The binder covered a surface of an NAD-dependent protein deacetylase from the Terrabacteria group where helices bearing aromatic and acidic side chains lie beside loops with exposed backbone. It was a 69-residue minibinder that met this surface with its second helix, the following loop and part of its third helix. All structures and outcomes here were computed, not measured, and real binding may differ.

Target: MNAKENIYEKAAELIEKSKKTIVLTGAGISTESGIPDFRSPGTGLWEKMDPMEALSTRVLYNDPIKFYNNGFKILLSMKDAKPNKAHYILAQLEQEGLISGVITQNIDNLHQKAGSHKVFEVHGQTRTGSCINCGEVVSIDLLNSKVEKNEIPPKCDKCNGILRPDVVMFGDPMPEDFERAWREAESSDLMVVIGSSLTVSPVNFLPGLVKHLIIINKSETPEDRRADVVIRESASEALSTILAYLKIAKN

Starting binder and first incumbent: MSEEEFVRELRRILREEGAVEAFRFMLEWIMRERRRGRHHHHRIIYPPDGADDESLEEAIRRVIEQIER

A model of the two together, with the target as the first chain:
């Protein structure tokens, strides 16, 4: 048995022995579904534009034509993405009671599409938009239909206030799901981090609430030195291998 | 709870109980204020300049400074 097989077995043992395991996911879990990590250099669109310019409240409110021609189209491009093996394995682990849920930095809806039920969306989501004046919630499709008719910024049918996507951008307040995620992490004895660099405040504070940590990420994170297990493999391969060890232990 | 009372208690918790307990106290207060429609602190948690070296204690001190301005 080589050192790589030992880390997967150790990860499976930690999950089995844990009373409550929470998962934290970032962009790395969704790259196999065709959603680029927009923060990584050389991943396409961000080579030509700054994410702070494309997906910020400043651009949304001060230059809505720029936002709806650039950042918003990126948000819409995720609509047809399909879950990958990693998403399905997490949904299976939840159904089997081996994880309590998923905290995600992602806005791609893929955990839900794979069948996960307890999903805490700490950066919002791309299914809806809301009026900033009256709070009326609309589908993202309705918001987009207004944009396609050159109604920019799109307006609320009830109060003529500005509609915006329900994505958390730089400069936005934290969503209610962040408070829920904090409580879930505080009550957990194990966190599995998948595809996150753990560099974005305040989400990067969540691992500090949990005593035991498994990190599945191709790049280094600030939490690597204190983690019980660090796996430098794709989310799909790592989770498939861990699942295999969990099934062996069950037998 | 007034802003003055909140800051006083937040400082006490940070000193006596640590940064994790202080952040939880702060988070609960911010969420209660948001539910009441008081949005003047809506940028407190997600820094607008993308600071990536911020510790938990530094995030708490930043919020205190914003309130006391």
């Amino acid at each position: 048995m080589n050192a790589k097989e030992n880390i997967y077995e150790k990860a499976a043992e930690l999950i089995e022995k844990s009373k409550k395991t929470i998962v934290l996911t970032g962009a790395g879990i969704s790259t196999e579904s065709g959603i680029p990590d927009f923060r990584s250099p050389g991943t396409g669109l961000w080579e030509k534009m700054d994410p702070m310019e494309a997906l910020s409240t400043r651009v949304l409110y001060n230059d809505p034509i720029k936002f709806y021609n650039n950042g918003f189209k990126i948000l819409l491009s995720m609509k047809d993405a399909k879950p990958n093996k990693a998403h399905y394995i997490l949904a299976q682990l939840e159904q089997e009671g081996l994880i309590s849920g998923v905290i995600t930095q992602n806005i791609d809806n893929l955990h839900q599409k794979a069948g996960s039920h307890k999903v805490f969306e700490v950066h919002g989501q791309t299914r809806t938009g809301s009026c900033i004046n009256c709070g009326e919630v609309v589908s993202i499709d309705l918001l987009n239909s207004k944009v396609e008719k050159n109604e920019i910024p799109p307006k609320c049918d009830k109060c003529n206030g500005i509609l915006r996507p329900d994505v958390v951008m730089f400069g936005d307040p934290m969503p209610e799901d962040f408070e829920r995620a904090w409580r879930e992490a505080e009550s957990s004895d194990l966190m599995v981090v998948i595809g996150s660099s753990l560099t974005v405040s305040p989400v990067n504070f969540l691992p500090g609430l949990v005593k035991h940590l498994i990190i599945i990420n191709k790049s280094e994170t600030p939490e690597d030195r204190r983690a019980d297990v660090v796996i430098r493999e794709s989310a799909s391969e790592a989770l498939s291998t861990i699942l295999a060890y969990l099934k062996i232990a069950k037998n | 709870m007034s802003e003055e009372e909140f800051v006083r208690e937040l400082r006490r918790i940070l000193r006596e109980e640590g940064a994790v307990e202080a952040f939880r106290f702060m988070l609960e207060w911010i969420m209660r204020e948001r539910r009441r429609g008081r949005h003047h602190h809506h940028r407190i948690i997600y820094p607008p300049d993308g600071a990536d070296d911020e510790s938990l204690e530094e995030a708490i001190r930043r919020v205190i400074e914003q309130i006391e301005r």

The first mutant put lysine in place of binder Arg24 and phenylalanine in place of Leu27, both in the second helix. Arg24 had formed a salt bridge with target Glu186, and Leu27 had touched target Met174, Phe178, Glu179 and Trp182. The mutant was predicted to perform about like the incumbent, which stayed. Its pose was too uncertain to interpret.

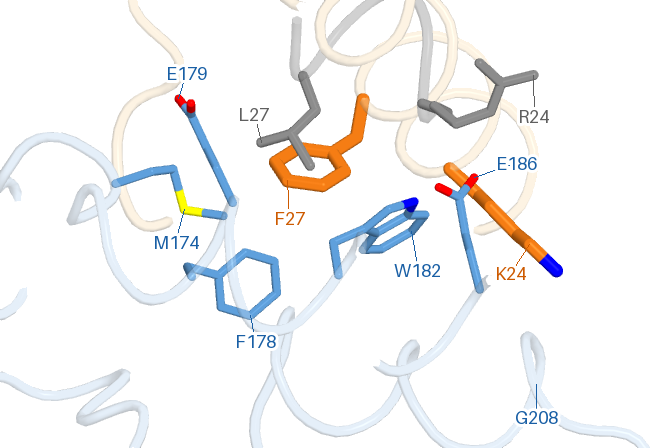
Lys24 and Phe27 near target Met174, Phe178, Trp182 and Glu186, with old side chains gray, new ones orange and target residues blue. Each close-up shows one of several predicted models, with close polar atoms joined by dashes; only those that persist from model to model count as bonds in the text.

Next came arginine in place of loop residue His42 and phenylalanine in place of third-helix Arg61, neither of which had steadily touched the target. Predicted affinity increased, and this mutant became the incumbent. The new residues made no steady contact either, but the binder shifted: Val20, Arg24 and Leu27 met target Phe205, while Phe23 left target Trp182 and Arg24 left target Glu186. The benefit was presumably indirect and could not be assigned to either edit.

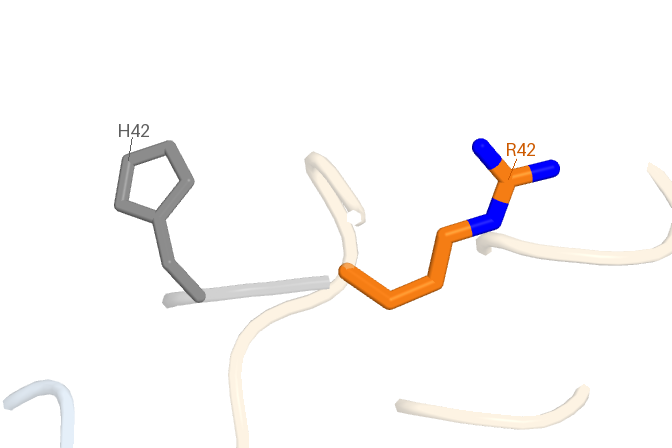
Arginine in place of His42, with the old binder laid onto the new pose.

Tyrosine went in place of second-helix Phe23, and proline in place of loop residue Tyr46. Phe23 had touched target Phe205; Tyr46 had lain against target Val168, Met174, Pro175 and Pro202 and hydrogen-bonded to His123, Gly171 and Asp172. The pair strengthened modelled binding and was kept. Tyr23 reached target Pro202 as well as Phe205, Pro46 rested on target Pro173, Met174 and Pro202, and binder Ile44 and Ile45 gained packing. A stiffer, better-seated loop may have outweighed the lost hydrogen bonds, though neither edit was tested alone.

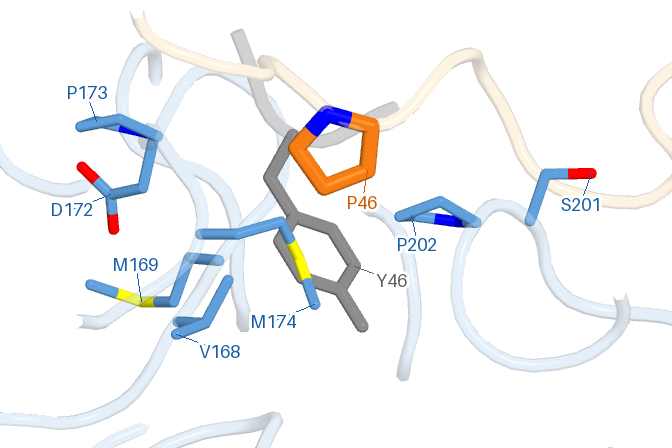
Proline in place of Tyr46, near target Pro173, Met174 and Pro202.

Phenylalanine in place of second-helix Glu28 came with asparagine in place of loop residue Asp49. Glu28 had touched target Trp182, and Asp49 had formed a salt bridge with target Arg39. Given these edits, expected binding was greatly diminished, and both were dropped. Phe28 touched target Trp182 and Leu209, but Asn49 had no steady partner, suggesting that the lost charge pair mattered.

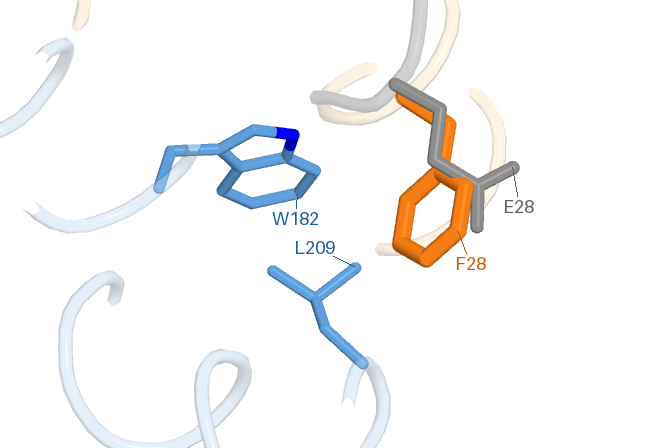
Phenylalanine in place of Glu28, near target Trp182 and Leu209.

Asparagine in place of Asp49, the partner of target Arg39, was then tried alone. After this edit, computed affinity was far lower than the incumbent's. The pose shifted, Asn49 hydrogen-bonded to target His123, Val168, Gly171 and Asp172, and binder Ile44 lost its hold on target Met174. Neutral hydrogen bonds apparently could not replace the salt bridge.

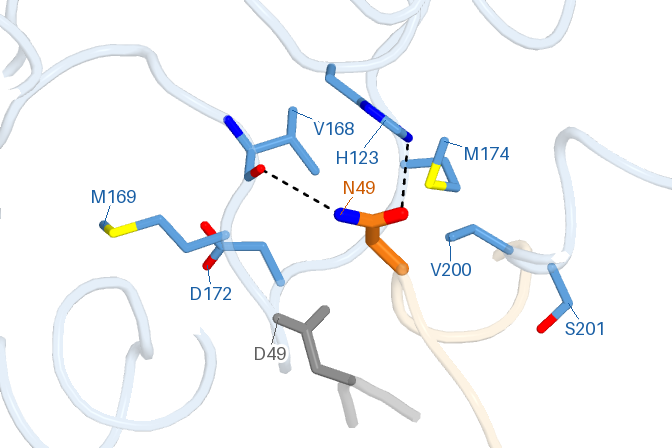
Asparagine in place of Asp49, overlaid in the new pose near target His123, Val168 and Asp172.

Another mutant had asparagine in place of Ile45 and phenylalanine in place of Pro46. These loop residues had together covered target Gly171 through Met174, and Pro202. It underperformed the incumbent in the prediction. Asn45 had no steady contact, Phe46 kept only target Met174, and binder Leu27 and Ile44 lost some packing. Either edit could have unseated the loop.

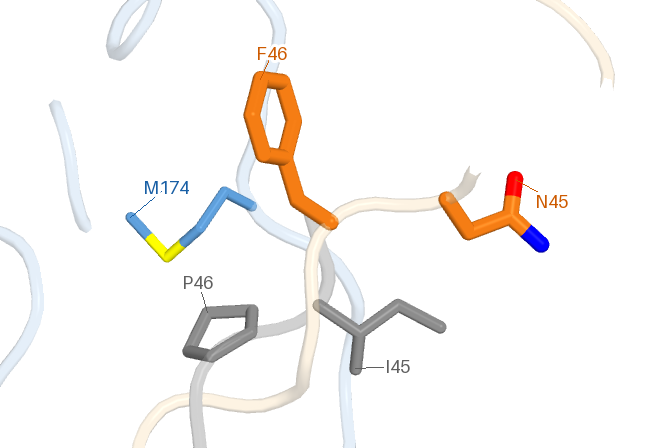
Asn45 and Phe46, overlaid in the new pose near target Met174.

Valine went in place of Arg24, which had lain against target Phe205. Predicted affinity decreased sharply, and no reliable pose emerged. A short, branched side chain may have lacked the reach to cover the ring, and valine also suits helices poorly.

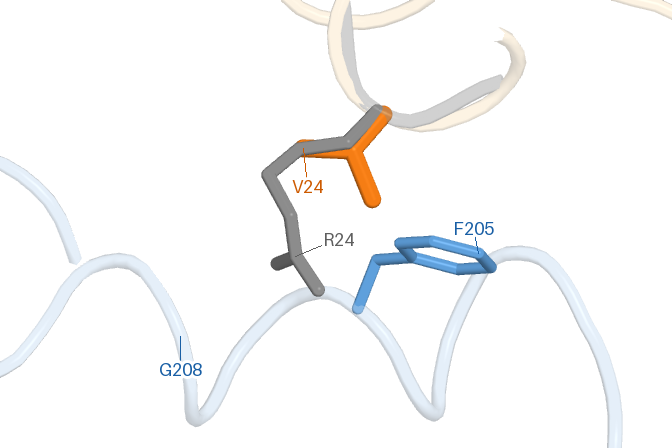
Valine in place of Arg24, laid onto the earlier pose near target Phe205 and Gly208.

Asparagine went in place of Ile45 alone, which had rested on target Gly171, Asp172 and Pro173. The edit weakened modelled binding. Asn45 hydrogen-bonded to the backbone of target Gly171 and Asp172, while binder Pro46 left target Pro202. Nonpolar packing seemed more useful here than polar bonds that compete with water.

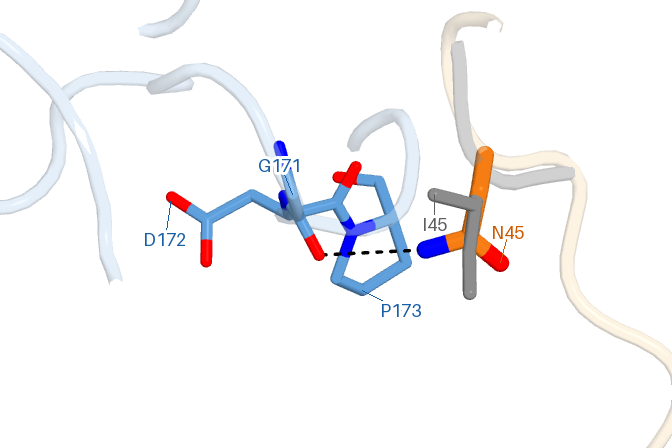
Asparagine in place of Ile45, near target Gly171, Asp172 and Pro173.

Glutamine in place of second-helix Met31 came with valine in place of loop residue Ile44. Met31 had touched target Phe178, Glu179 and Trp182; Ile44 had touched target Met174, Phe178 and Pro202, sharing a backbone hydrogen bond with Met174. Given the pair, expected binding was much diminished. The binder could not be placed with confidence, perhaps because both edits reduced its nonpolar surface.

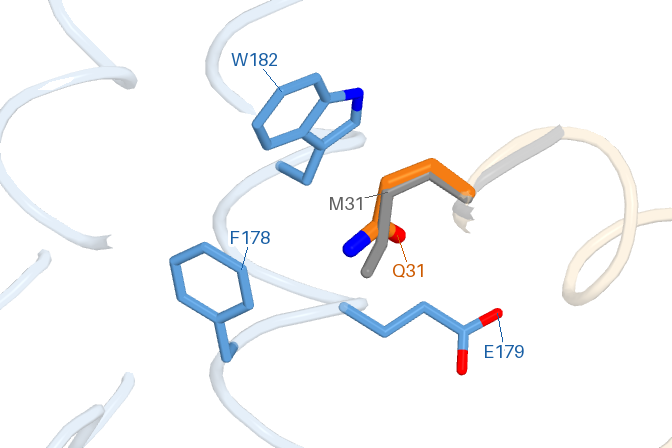
Glutamine in place of Met31, laid onto the earlier pose near target Phe178, Glu179 and Trp182.

Methionine went in place of loop residue Arg43, which had leaned on target Pro173. Afterward, computed affinity was lower. Met43 had no steady contact, and in the shifted pose binder Ile44 left target Met174 and Phe178 while binder Arg35 approached the like-charged target Arg183. Arg43 may have helped hold the loop in register.

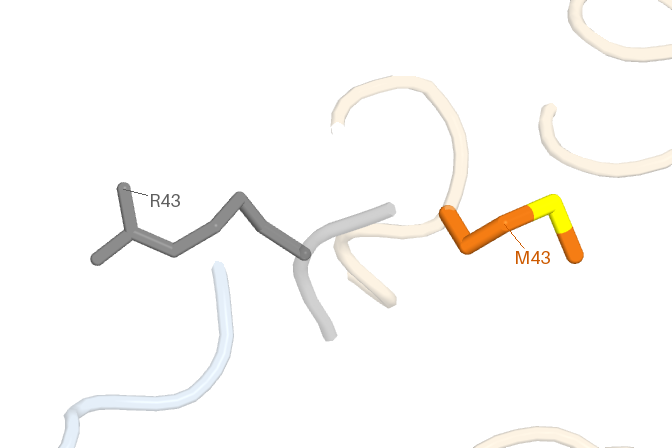
Methionine in place of Arg43, with the old binder laid onto the new pose.

The second helix then received glutamine in place of Arg24 and phenylalanine in place of Arg35. The arginines had respectively touched target Phe205 and formed a salt bridge with target Glu186. This binder was predicted to fall far short of the incumbent. Its pose was unresolved, although removing positive charge beside an acidic helix was a plausible cause.

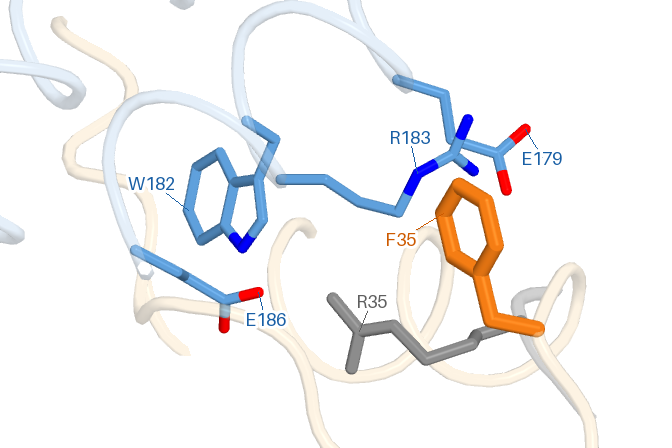
Phenylalanine in place of Arg35, laid onto the earlier pose near target Trp182, Arg183 and Glu186.

Isoleucine went in place of Arg42, a loop residue with no steady target contact. Predicted affinity increased greatly, and this mutant became the incumbent. Ile42 made no steady contact either, so the contacts did not explain the gain. Its branched side chain may have favored the loop's bound shape.

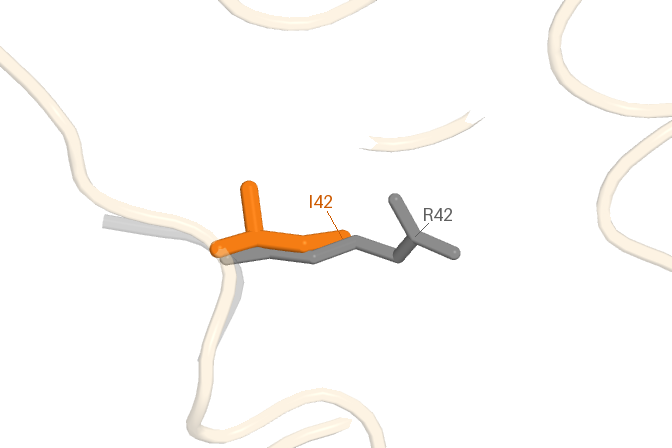
Isoleucine in place of Arg42.

The loop next took tyrosine in place of Pro46 and methionine in place of Ala51. Pro46 had touched target Met174 and Pro202, while Ala51 had grazed target Thr199 and Ser201. The edits greatly weakened modelled binding. Tyr46 added target His123, Val168 and Phe170, and Met51 met target Val200 and Ser201, but binder Asp49 lost its salt bridge to target Arg39. The added bulk may have displaced that anchor.

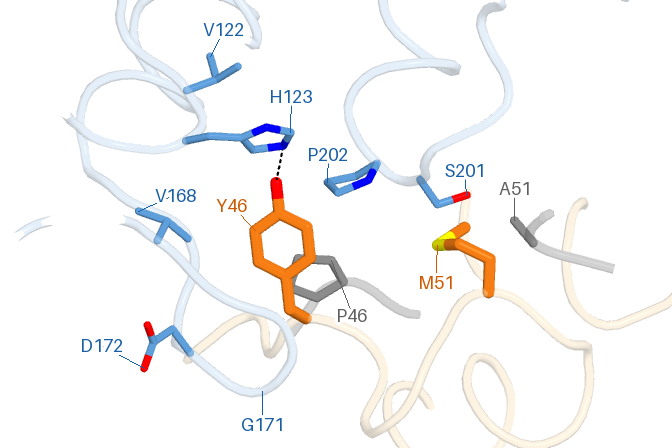
Tyr46 and Met51 near target His123, Val168, Ser201 and Pro202.

Arginine in place of Met31 came with lysine in place of Ala51. Met31 had sat against target Phe178, Glu179 and Trp182, and Ala51 had brushed target Thr199 and Ser201. Given these edits, expected binding was severely diminished. In a different pose, Arg31 kept target Glu179 but lost both rings and lay near target Arg183; Lys51 had no steady contact. Lost packing and charge repulsion probably contributed.

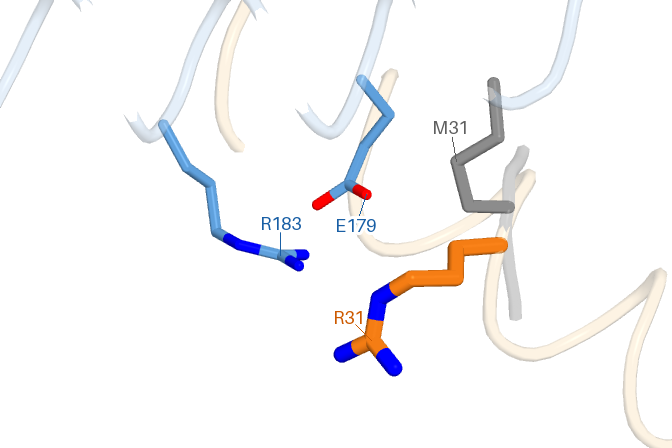
Arginine in place of Met31, overlaid in the new pose near target Glu179 and Arg183.

Histidine went in place of Pro47, and phenylalanine in place of Asp49. Pro47 had touched target Ser201, and Asp49 had held target Arg39 and Phe170. After these loop edits, computed affinity was lower. His47 shared a backbone hydrogen bond with target Ser201, and Phe49 lay against target Pro51, Met52 and Phe170. The new packing may have only partly repaid the missing salt bridge.

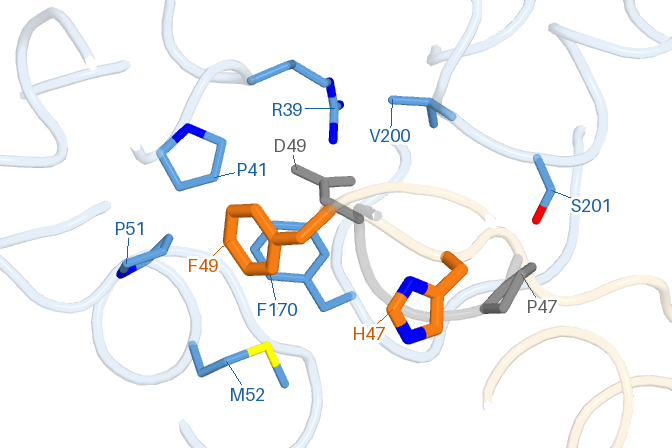
His47 and Phe49 near target Arg39, Pro51, Met52, Phe170 and Ser201.

Leucine in place of Tyr23 came with histidine in place of Pro47. Tyr23 had covered target Pro202 and Phe205, and Pro47 had touched target Ser201. The mutant was predicted to underperform the incumbent by a wide margin. No dependable pose emerged; losing either the aromatic ring or the loop's stiffness could have been responsible.

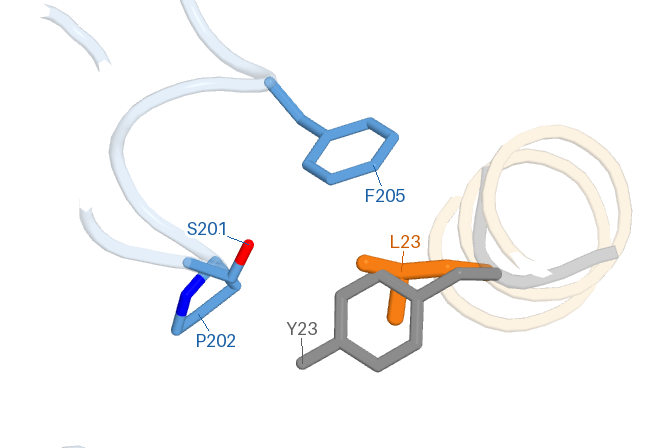
Leucine in place of Tyr23, laid onto the earlier pose near target Ser201, Pro202 and Phe205.

Glycine went in place of Leu27, which had nestled among target Trp182, Pro202 and Phe205. Predicted affinity decreased steeply, and the pose was uncertain. Glycine probably emptied the middle of the nonpolar patch and loosened the helix.

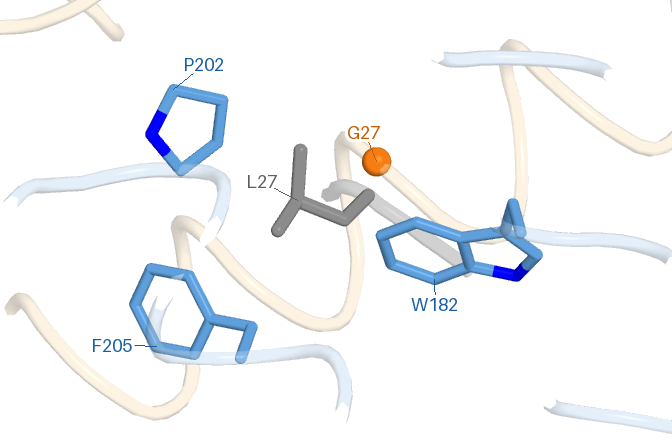
Glycine in place of Leu27, near target Trp182, Pro202 and Phe205.

The best design carried Tyr23, Ile42, Pro46 and Phe61. It was predicted to bind far better than the start, with a confidently modelled interface.

Final binder: MSEEEFVRELRRILREEGAVEAYRFMLEWIMRERRRGRHHHIRIIPPPDGADDESLEEAIFRVIEQIER

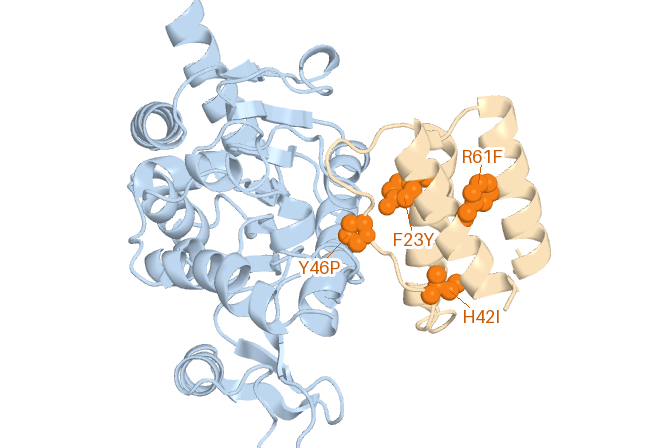
The final complex, with the target pale blue, the binder pale orange and side chains that differ from the start as orange spheres.

The predictions favored a binder helix with a substantial nonpolar face: aromatic Tyr23 and aliphatic Leu27 and Met31, spread across target Phe178, Trp182, Pro202 and Phe205. Long, positive side chains flanked it, with Arg24 on target Phe205 and Arg35 paired with target Glu186. In the binder's loop, they favored Arg43 on target Pro173, nonpolar Ile44 and Ile45 along target Gly171 through Met174, compact prolines at 46 and 47, and a negative charge at 49 facing target Arg39. Isoleucine at 42 helped without steady contact. The predictions disfavored shortening binder residues 24 or 27, making 45 polar and neutralizing 49. On the weaker evidence of paired edits, they also disfavored polar side chains at 31 and bulky ones at 46 and 51.